Scientist: The target is a bacterial core-binding (CB) domain-containing protein.

Target sequence: MKEQFRIFLINAGYKETTPSGNPSTVYDYLKRIDKVCEWEHTTWENLASRIGQIVTMYDVGGPKEDLGKKSHSAVINALRRYQEFVRSR

Starting minibinder: SLTFKEKYLIIIELLEILLEMLKKFDDEQYKDIKKKIKKLRKLAGKDEKEAKKELLKVIDELHNFYQGIPKGKVNNKKIDKIFEKIVKIAKSM

Predicted complex (target, then binder):
């Protein structure tokens, strides 16, 4: 699941490295999905099966909005991209 | 041929153009990067190694801001071309 999401992000035009060669958006989003799986005590596959509920939970107005907003909304942005990935399968 | 300082200032101008294109998407990130660009202008004509180091950090930060915006909400082709120009100039420094 994780490797397939990485390929999806690259094909969507997200970058693996910054202009200076540091890890960029692709790796940040993989890390954020790993972290959400840790917080929810779940797997990438189980998260995918209920991704709509998870996005709602972390979005504005949801019970985990504060976690979703971390690092300039990187967590909720990663979850939205994962939802897109799941829908694209 | 362009000097280090001329290349440095050209990149700063390109960063400002990009930042204004992204302004409406996150006011906190816009203000933070705008402040950092002001600091970059103060380094112009000083320690080239330090100036380039700080320039690359701001380039990366603006790139990260851009990458967080959903595809299709901005002119991605135009923005990508400007970043390509920035990278090309920075590599020549």

Colleague: All structures and outcomes here are computed predictions, not measurements of binding.

Scientist: The first step makes I59→F and V87→A in the binder. Both original residues rest against the target's P19.

Colleague: The pair is expected to reduce affinity, so the starting design stays. No reliable binding pose emerges. Enlarging one side chain while shrinking the other may spoil the fit around the proline ring.

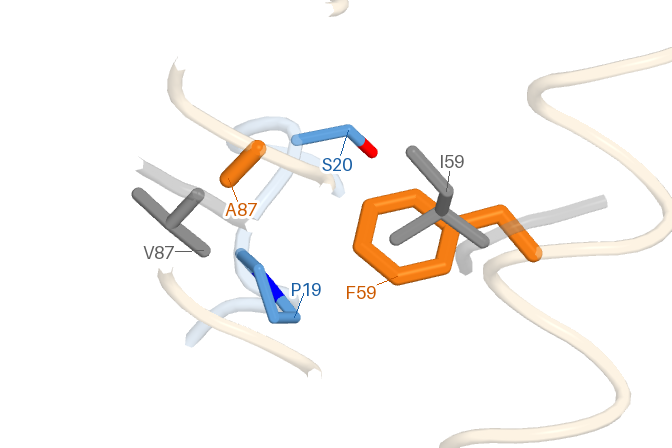
Binder edits I59→F and V87→A near target P19 and S20, with old side chains gray, new ones orange and target residues blue. These views use one predicted model apiece and draw its polar contacts as dashes; the text goes by what most predictions agree on, which may be fewer bonds.

Scientist: What about Q29→W with G68→N? Q29 lies against the target's H72, and G68's backbone hydrogen-bonds to the target's N77.

Colleague: Predicted affinity is about unchanged, and neither edit is kept. W29 finds no lasting contact, while N68 hydrogen-bonds to the target's Y29. A loss and a gain may be cancelling.

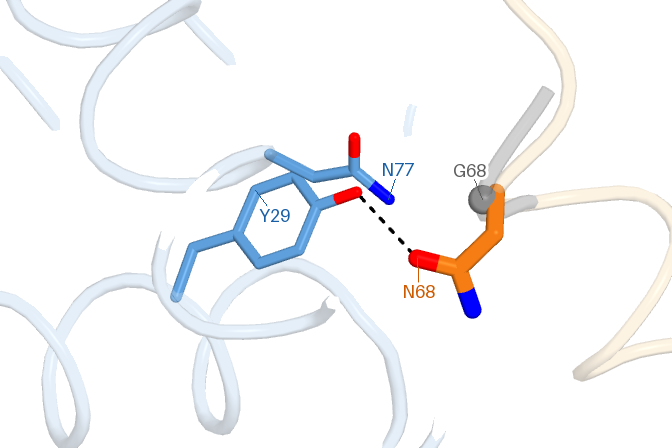
Binder edit G68→N with target Y29 and N77.

Scientist: Next come Q67→G in helix 3 and K71→P in the following loop. Q67 touches the target's Y14, K15 and T25, hydrogen-bonding to K15's backbone. K71 meets the target's G13 and Y14, hydrogen-bonding to G13's backbone.

Colleague: These are expected to enhance affinity greatly, giving the best design so far. G67's backbone hydrogen-bonds to the target's T25, P71 covers target residues A12 to Y14, and binder D80 gains a salt bridge to target K15. Glycine probably lets the helix approach closely while proline stiffens the loop, though their shares can't be separated.

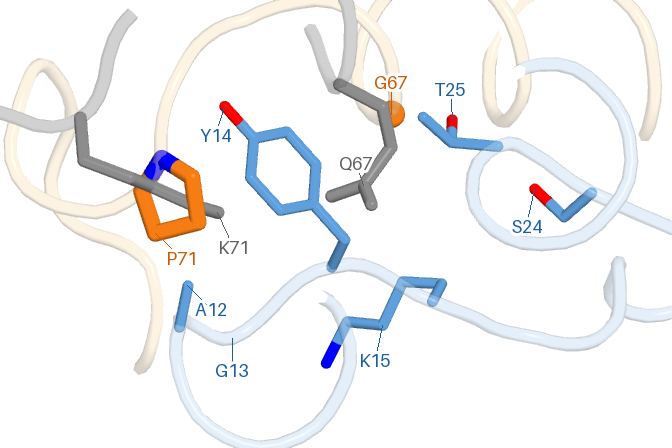
Binder edits Q67→G and K71→P with target A12, G13, Y14, K15 and T25.

Scientist: On that design, how do Q29→W and N64→L fare? Q29 sits against the target's H72, and N64 only grazes the target's T18, P23 and S24.

Colleague: They are expected to hurt badly and are dropped. The binder has no dependable pose. Q29→W was tolerated in a different combination, so the cause is unclear.

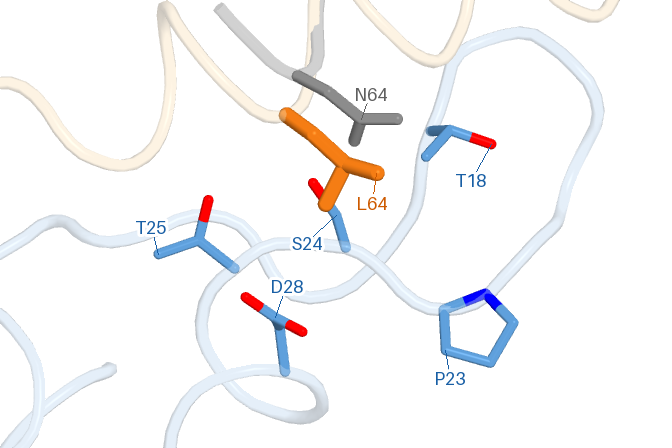
Binder edit N64→L near target T18, P23 and S24.

Scientist: Take D60→V with P71→K. D60 hydrogen-bonds to T18, S20 and N22 in a target loop, and P71 covers the target's A12 to Y14.

Colleague: A large drop in affinity is expected, so both are discarded. The placement becomes uncertain. Valine's side chain cannot make aspartate's hydrogen bonds, and lysine gives up proline's rigidity; either could matter.

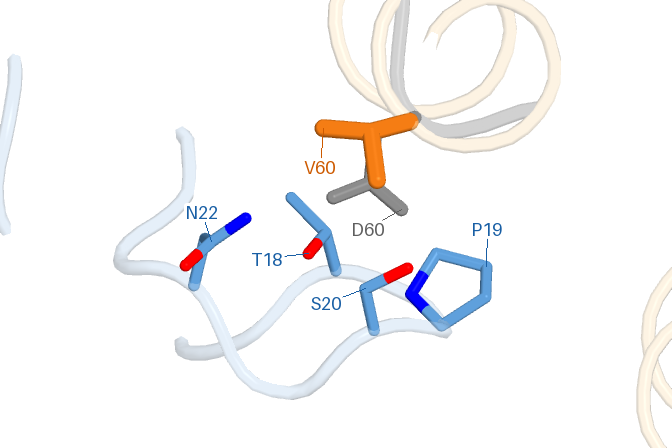
Binder edit D60→V, overlaid on the earlier pose, with target T18, S20 and N22.

Scientist: And D60→I with G67→H? D60 has those same hydrogen bonds, and G67's backbone bonds to the target's T25.

Colleague: This pair is expected to reduce affinity sharply and is set aside. No convincing complex forms. Isoleucine likely leaves the loop's polar groups without a partner, and histidine may crowd the space glycine leaves.

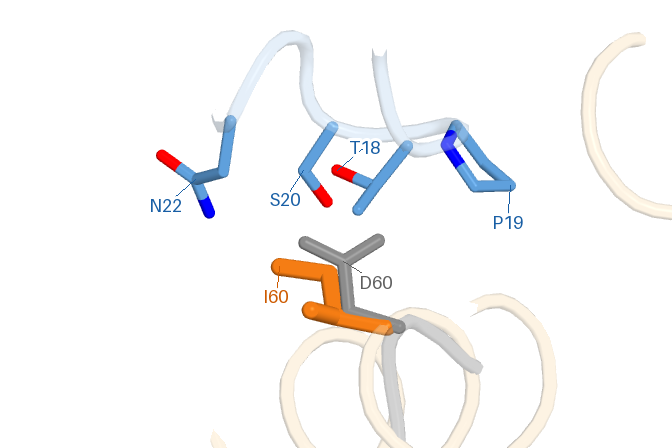
Binder edit D60→I, overlaid on the earlier pose, with target T18, S20 and N22.

Scientist: Now E28→H and V87→Y. E28, in helix 2, touches the target's H72; V87, in helix 4, touches the target's P19.

Colleague: They are expected to hurt considerably, and neither stays. H28 hardly reaches H72. Y87 contacts the target's P19 and S20, but binder I59 loses P19 and D60 loses part of its hold on S20. The large ring may push the target loop away from these neighbours.

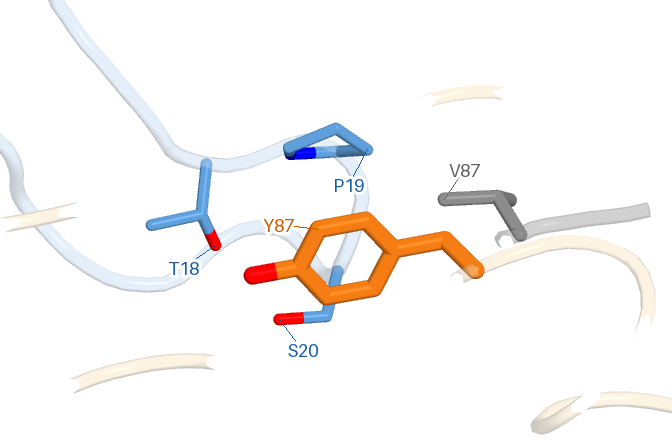
Binder edit V87→Y with target T18, P19 and S20.

Scientist: What happens with N64→L and P70→E? N64 brushes the target's T18, P23 and S24, and P70 brushes the target's Y14 and R81.

Colleague: That is expected to help, and it becomes the best design so far. L64 settles against the target's T18 and S24, plausibly filling space that asparagine left loose. E70 lies near the target's E84, a like charge, so its contacts explain no gain. Leucine's success here makes Q29→W the likelier problem in their earlier pairing.

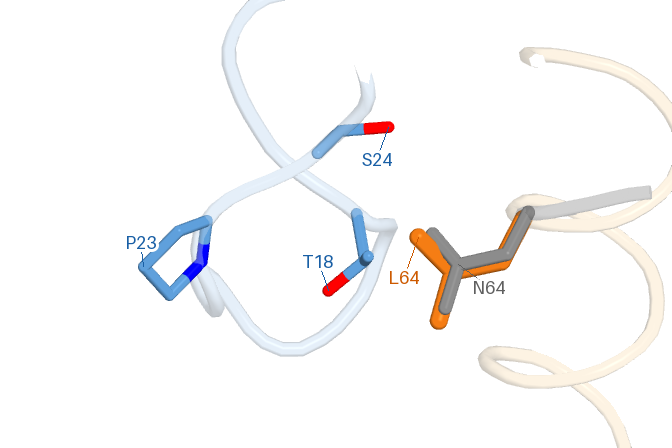
Binder edit N64→L with target T18, P23 and S24.

Scientist: From there, consider G68→Q and V87→R. G68 now only skims the target's T25 and Y29, while V87 rests on the target's P19.

Colleague: Affinity is expected to fall, so we keep neither. Q68 makes only glancing contacts with the target's T25, Y29 and H72, and R87 scarcely meets P19. A long, charged side chain seems a poor substitute for valine's compact, nonpolar surface.

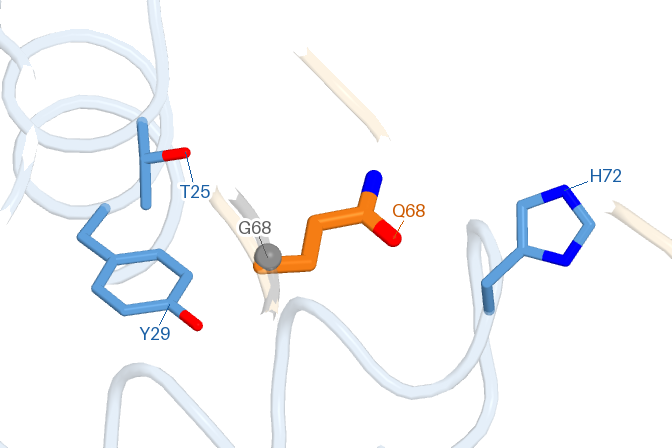
Binder edit G68→Q with target T25, Y29 and H72.

Scientist: How about D26→W and V87→W? D26, in a binder loop, hydrogen-bonds to the target's H72, and V87 contacts the target's P19.

Colleague: Both are dropped, as together they are expected to hurt a great deal. W26 holds no stable contact, and binder E28 also loses H72. W87 reaches the target's P19 and S20, but the added bulk apparently doesn't make up for those losses.

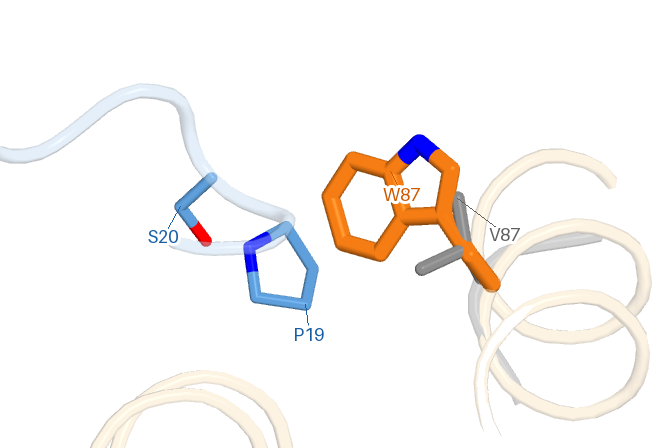
Binder edit V87→W with target P19 and S20.

Scientist: Then P71→Y with D80→E. P71 lies on the target's A12 to Y14, and D80 forms the salt bridge with the target's K15.

Colleague: The expected loss of affinity is large, and the pair is rejected. Y71 contacts the target's Y14 and R81, with a backbone hydrogen bond to Y14, but E80 loses the salt bridge. Binder D60 and L64 also shed some packing. Since glutamate keeps the charge, side-chain length may matter at 80.

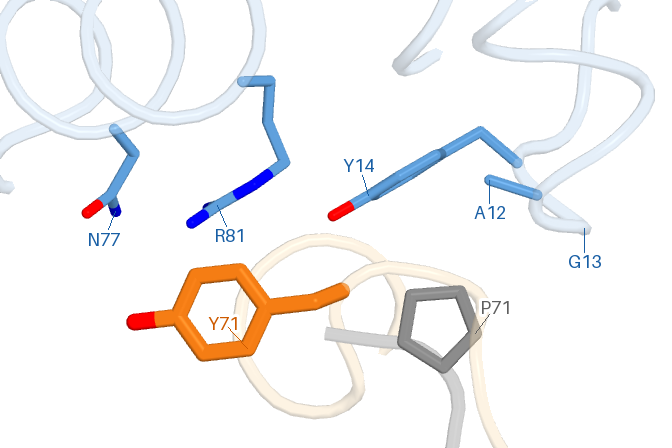
Binder edit P71→Y with target G13, Y14 and R81.

Scientist: What of K5→E and E70→P? K5, in helix 1, has no consistent target contact, and E70 sits near the target's E84.

Colleague: This is expected to reduce affinity, so the best design so far stands. E5 makes no lasting contact either, and P70 just brushes the target's Y14 and R81. That suggests glutamate at 70 is useful despite the nearby like charge, although K5→E could act indirectly.

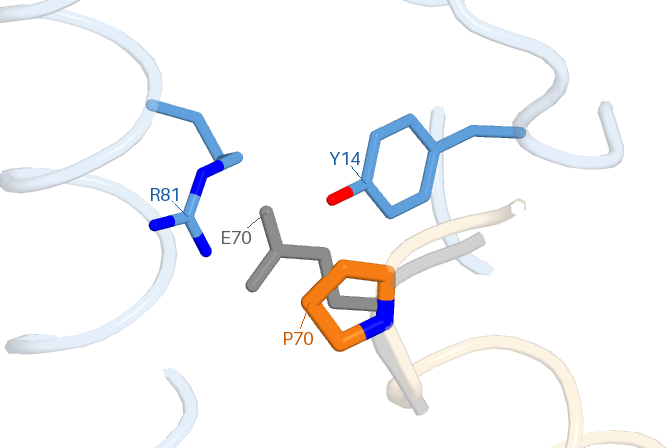
Binder edit E70→P with target Y14 and R81.

Scientist: Next are H63→P and I69→Y. H63 leans on the target's K15 and P19, while I69 has slight contact with the target's Y14.

Colleague: They are expected to hurt severely and aren't retained. No trustworthy pose results. Proline lacks the backbone hydrogen a helix needs, so it may distort helix 3, which carries much of the interface. The tyrosine's part is unknown.

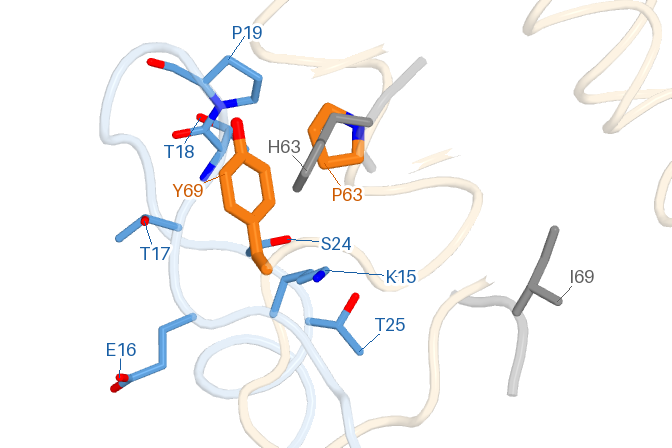
Binder edits H63→P and I69→Y, overlaid on the earlier pose, near target K15, P19 and T25.

Scientist: And H63→E with G68→N? H63 touches the target's K15 and P19, and G68 skims the target's T25 and Y29.

Colleague: These are expected to enhance affinity, making a new best design so far. E63 keeps the P19 contact and hydrogen-bonds to the target's S24. N68 hydrogen-bonds to the target's Y29, N77 and H72 backbone, and packs against its A74. Binder E70 also gains a salt bridge to target R81, while E28 loses its packing on H72. The richer polar network probably explains the gain, but neither edit is tested alone.

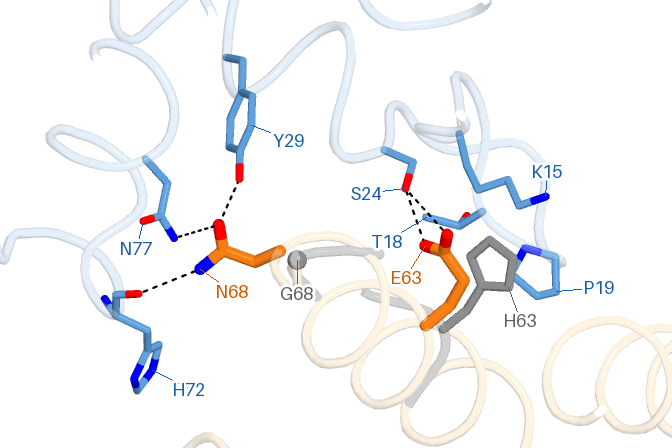
Binder edits H63→E and G68→N with target P19, S24, Y29, H72 and N77.

Scientist: Building on that, take L64→N and P71→V. L64 fits against the target's T18 and S24, and P71 against the target's G13 and Y14.

Colleague: The step is expected to hurt and isn't carried forward. N64 has only faint contacts. V71 still meets G13 and Y14 and adds a backbone hydrogen bond to Y14, so lost leucine packing or a looser loop may be responsible.

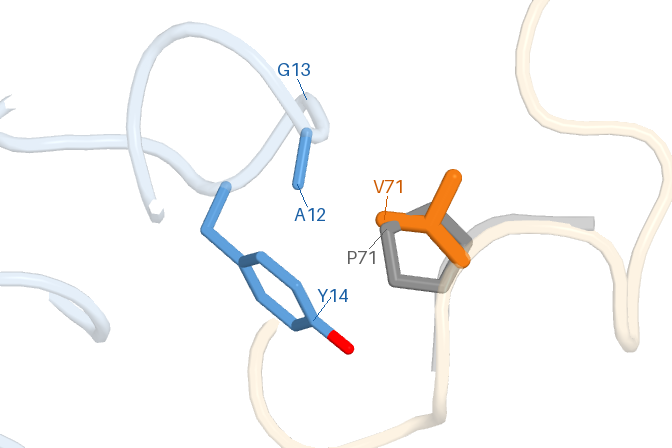
Binder edit P71→V with target A12, G13 and Y14.

Scientist: What about E28→W and D80→L? E28 now hardly touches the target's H72, and D80 pairs with the target's K15.

Colleague: Affinity is expected to drop steeply, so both go. W28 finds no stable partner, and L80 just grazes the target's P19. Despite a few new contacts elsewhere, binder D26, I59 and D60 each lose one. Removing the salt bridge may let the binder shift.

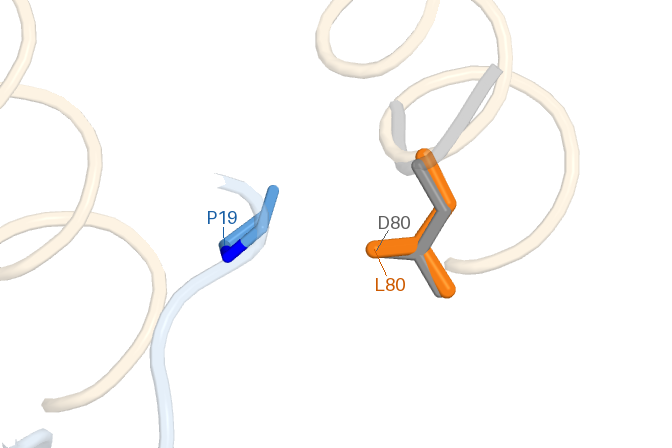
Binder edit D80→L near target P19, with the old binder overlaid on the new pose.

Scientist: Now L56→V and G67→F. L56 lightly touches the target's S20, and G67's backbone hydrogen-bonds to the target's T25.

Colleague: They are expected to reduce affinity substantially, and neither is kept. The binder's position is unresolved. As with histidine, a ring at 67 probably obstructs the close approach, though the valine may contribute.

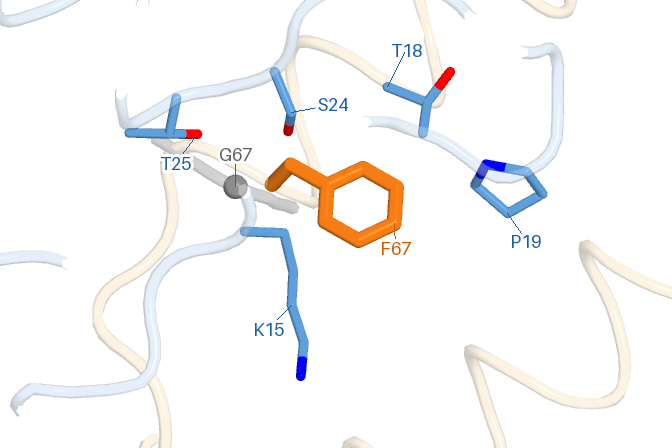
Binder edit G67→F with target K15, S24 and T25.

Scientist: How do Q29→K and E63→L do? Q29 lies against the target's H72, and E63 touches the target's P19 and hydrogen-bonds to its S24.

Colleague: The pair is expected to hurt markedly and is discarded. There is no credible pose to inspect. Leucine cannot make the side-chain bond to S24, and lysine may suit H72 poorly.

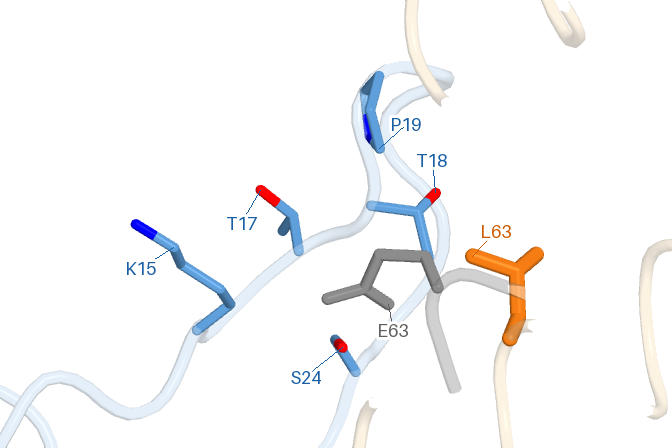
Binder edit E63→L with target K15, P19 and S24.

Scientist: Consider G67→L with D80→R. G67 bonds through its backbone to the target's T25, and D80 pairs with the target's K15.

Colleague: A major loss of affinity is expected, so the best design so far is unchanged. The pose is unreliable. Leucine likely crowds the T25 contact, and arginine would put a positive charge beside the target's lysine.

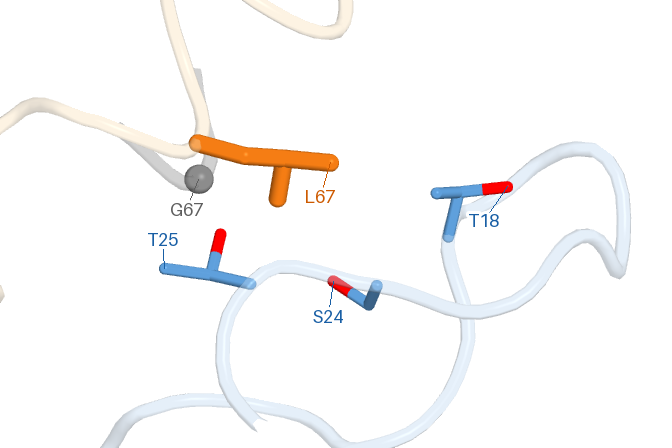
Binder edit G67→L with target T18, S24 and T25.

Scientist: Which design is best overall?

Colleague: The one carrying H63→E, N64→L, Q67→G, G68→N, P70→E and K71→P. Its modelled interface is confident, and its expected affinity is far above the starting design's.

Final sequence: SLTFKEKYLIIIELLEILLEMLKKFDDEQYKDIKKKIKKLRKLAGKDEKEAKKELLKVIDELELFYGNIEPGKVNNKKIDKIFEKIVKIAKSM

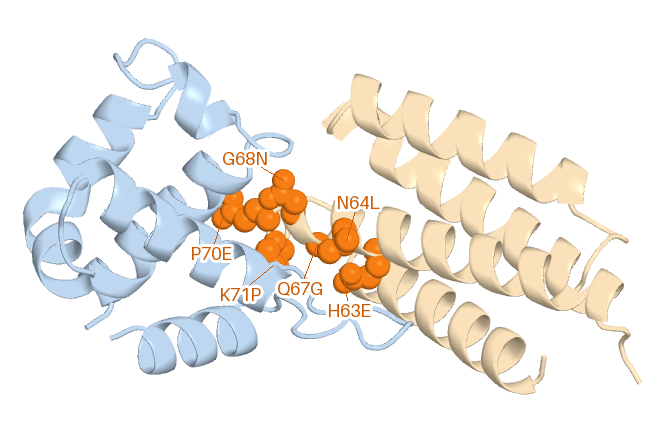
The final complex, with the target pale blue, the binder pale orange and side chains that differ from the start as orange spheres.

Scientist: So what does this target want from a binder?

Colleague: Edits come in pairs, so individual preferences are inferences. The predictions favor a helix 3 that fits closely along target residues T18 to T25. On the binder, that means aspartate at 60 and glutamate at 63 for hydrogen bonds, leucine at 64 for packing, and glycine at 67 for room. Asparagine at 68 then reaches the target's Y29, H72 and N77.

Around that core, they favor binder I59 and V87 against target P19, binder P71 against target G13 and Y14, and binder D26 and Q29 at target H72. Acidic binder residues at 70 and 80 pair with the target's R81 and K15, and at 80 the short aspartate is preferred.

They disfavor bulk at binder positions 67 and 87, nonpolar replacements at 60, 63 and 80, proline within helix 3, and tryptophan at 26, 28 or 29, where it finds no lasting contact.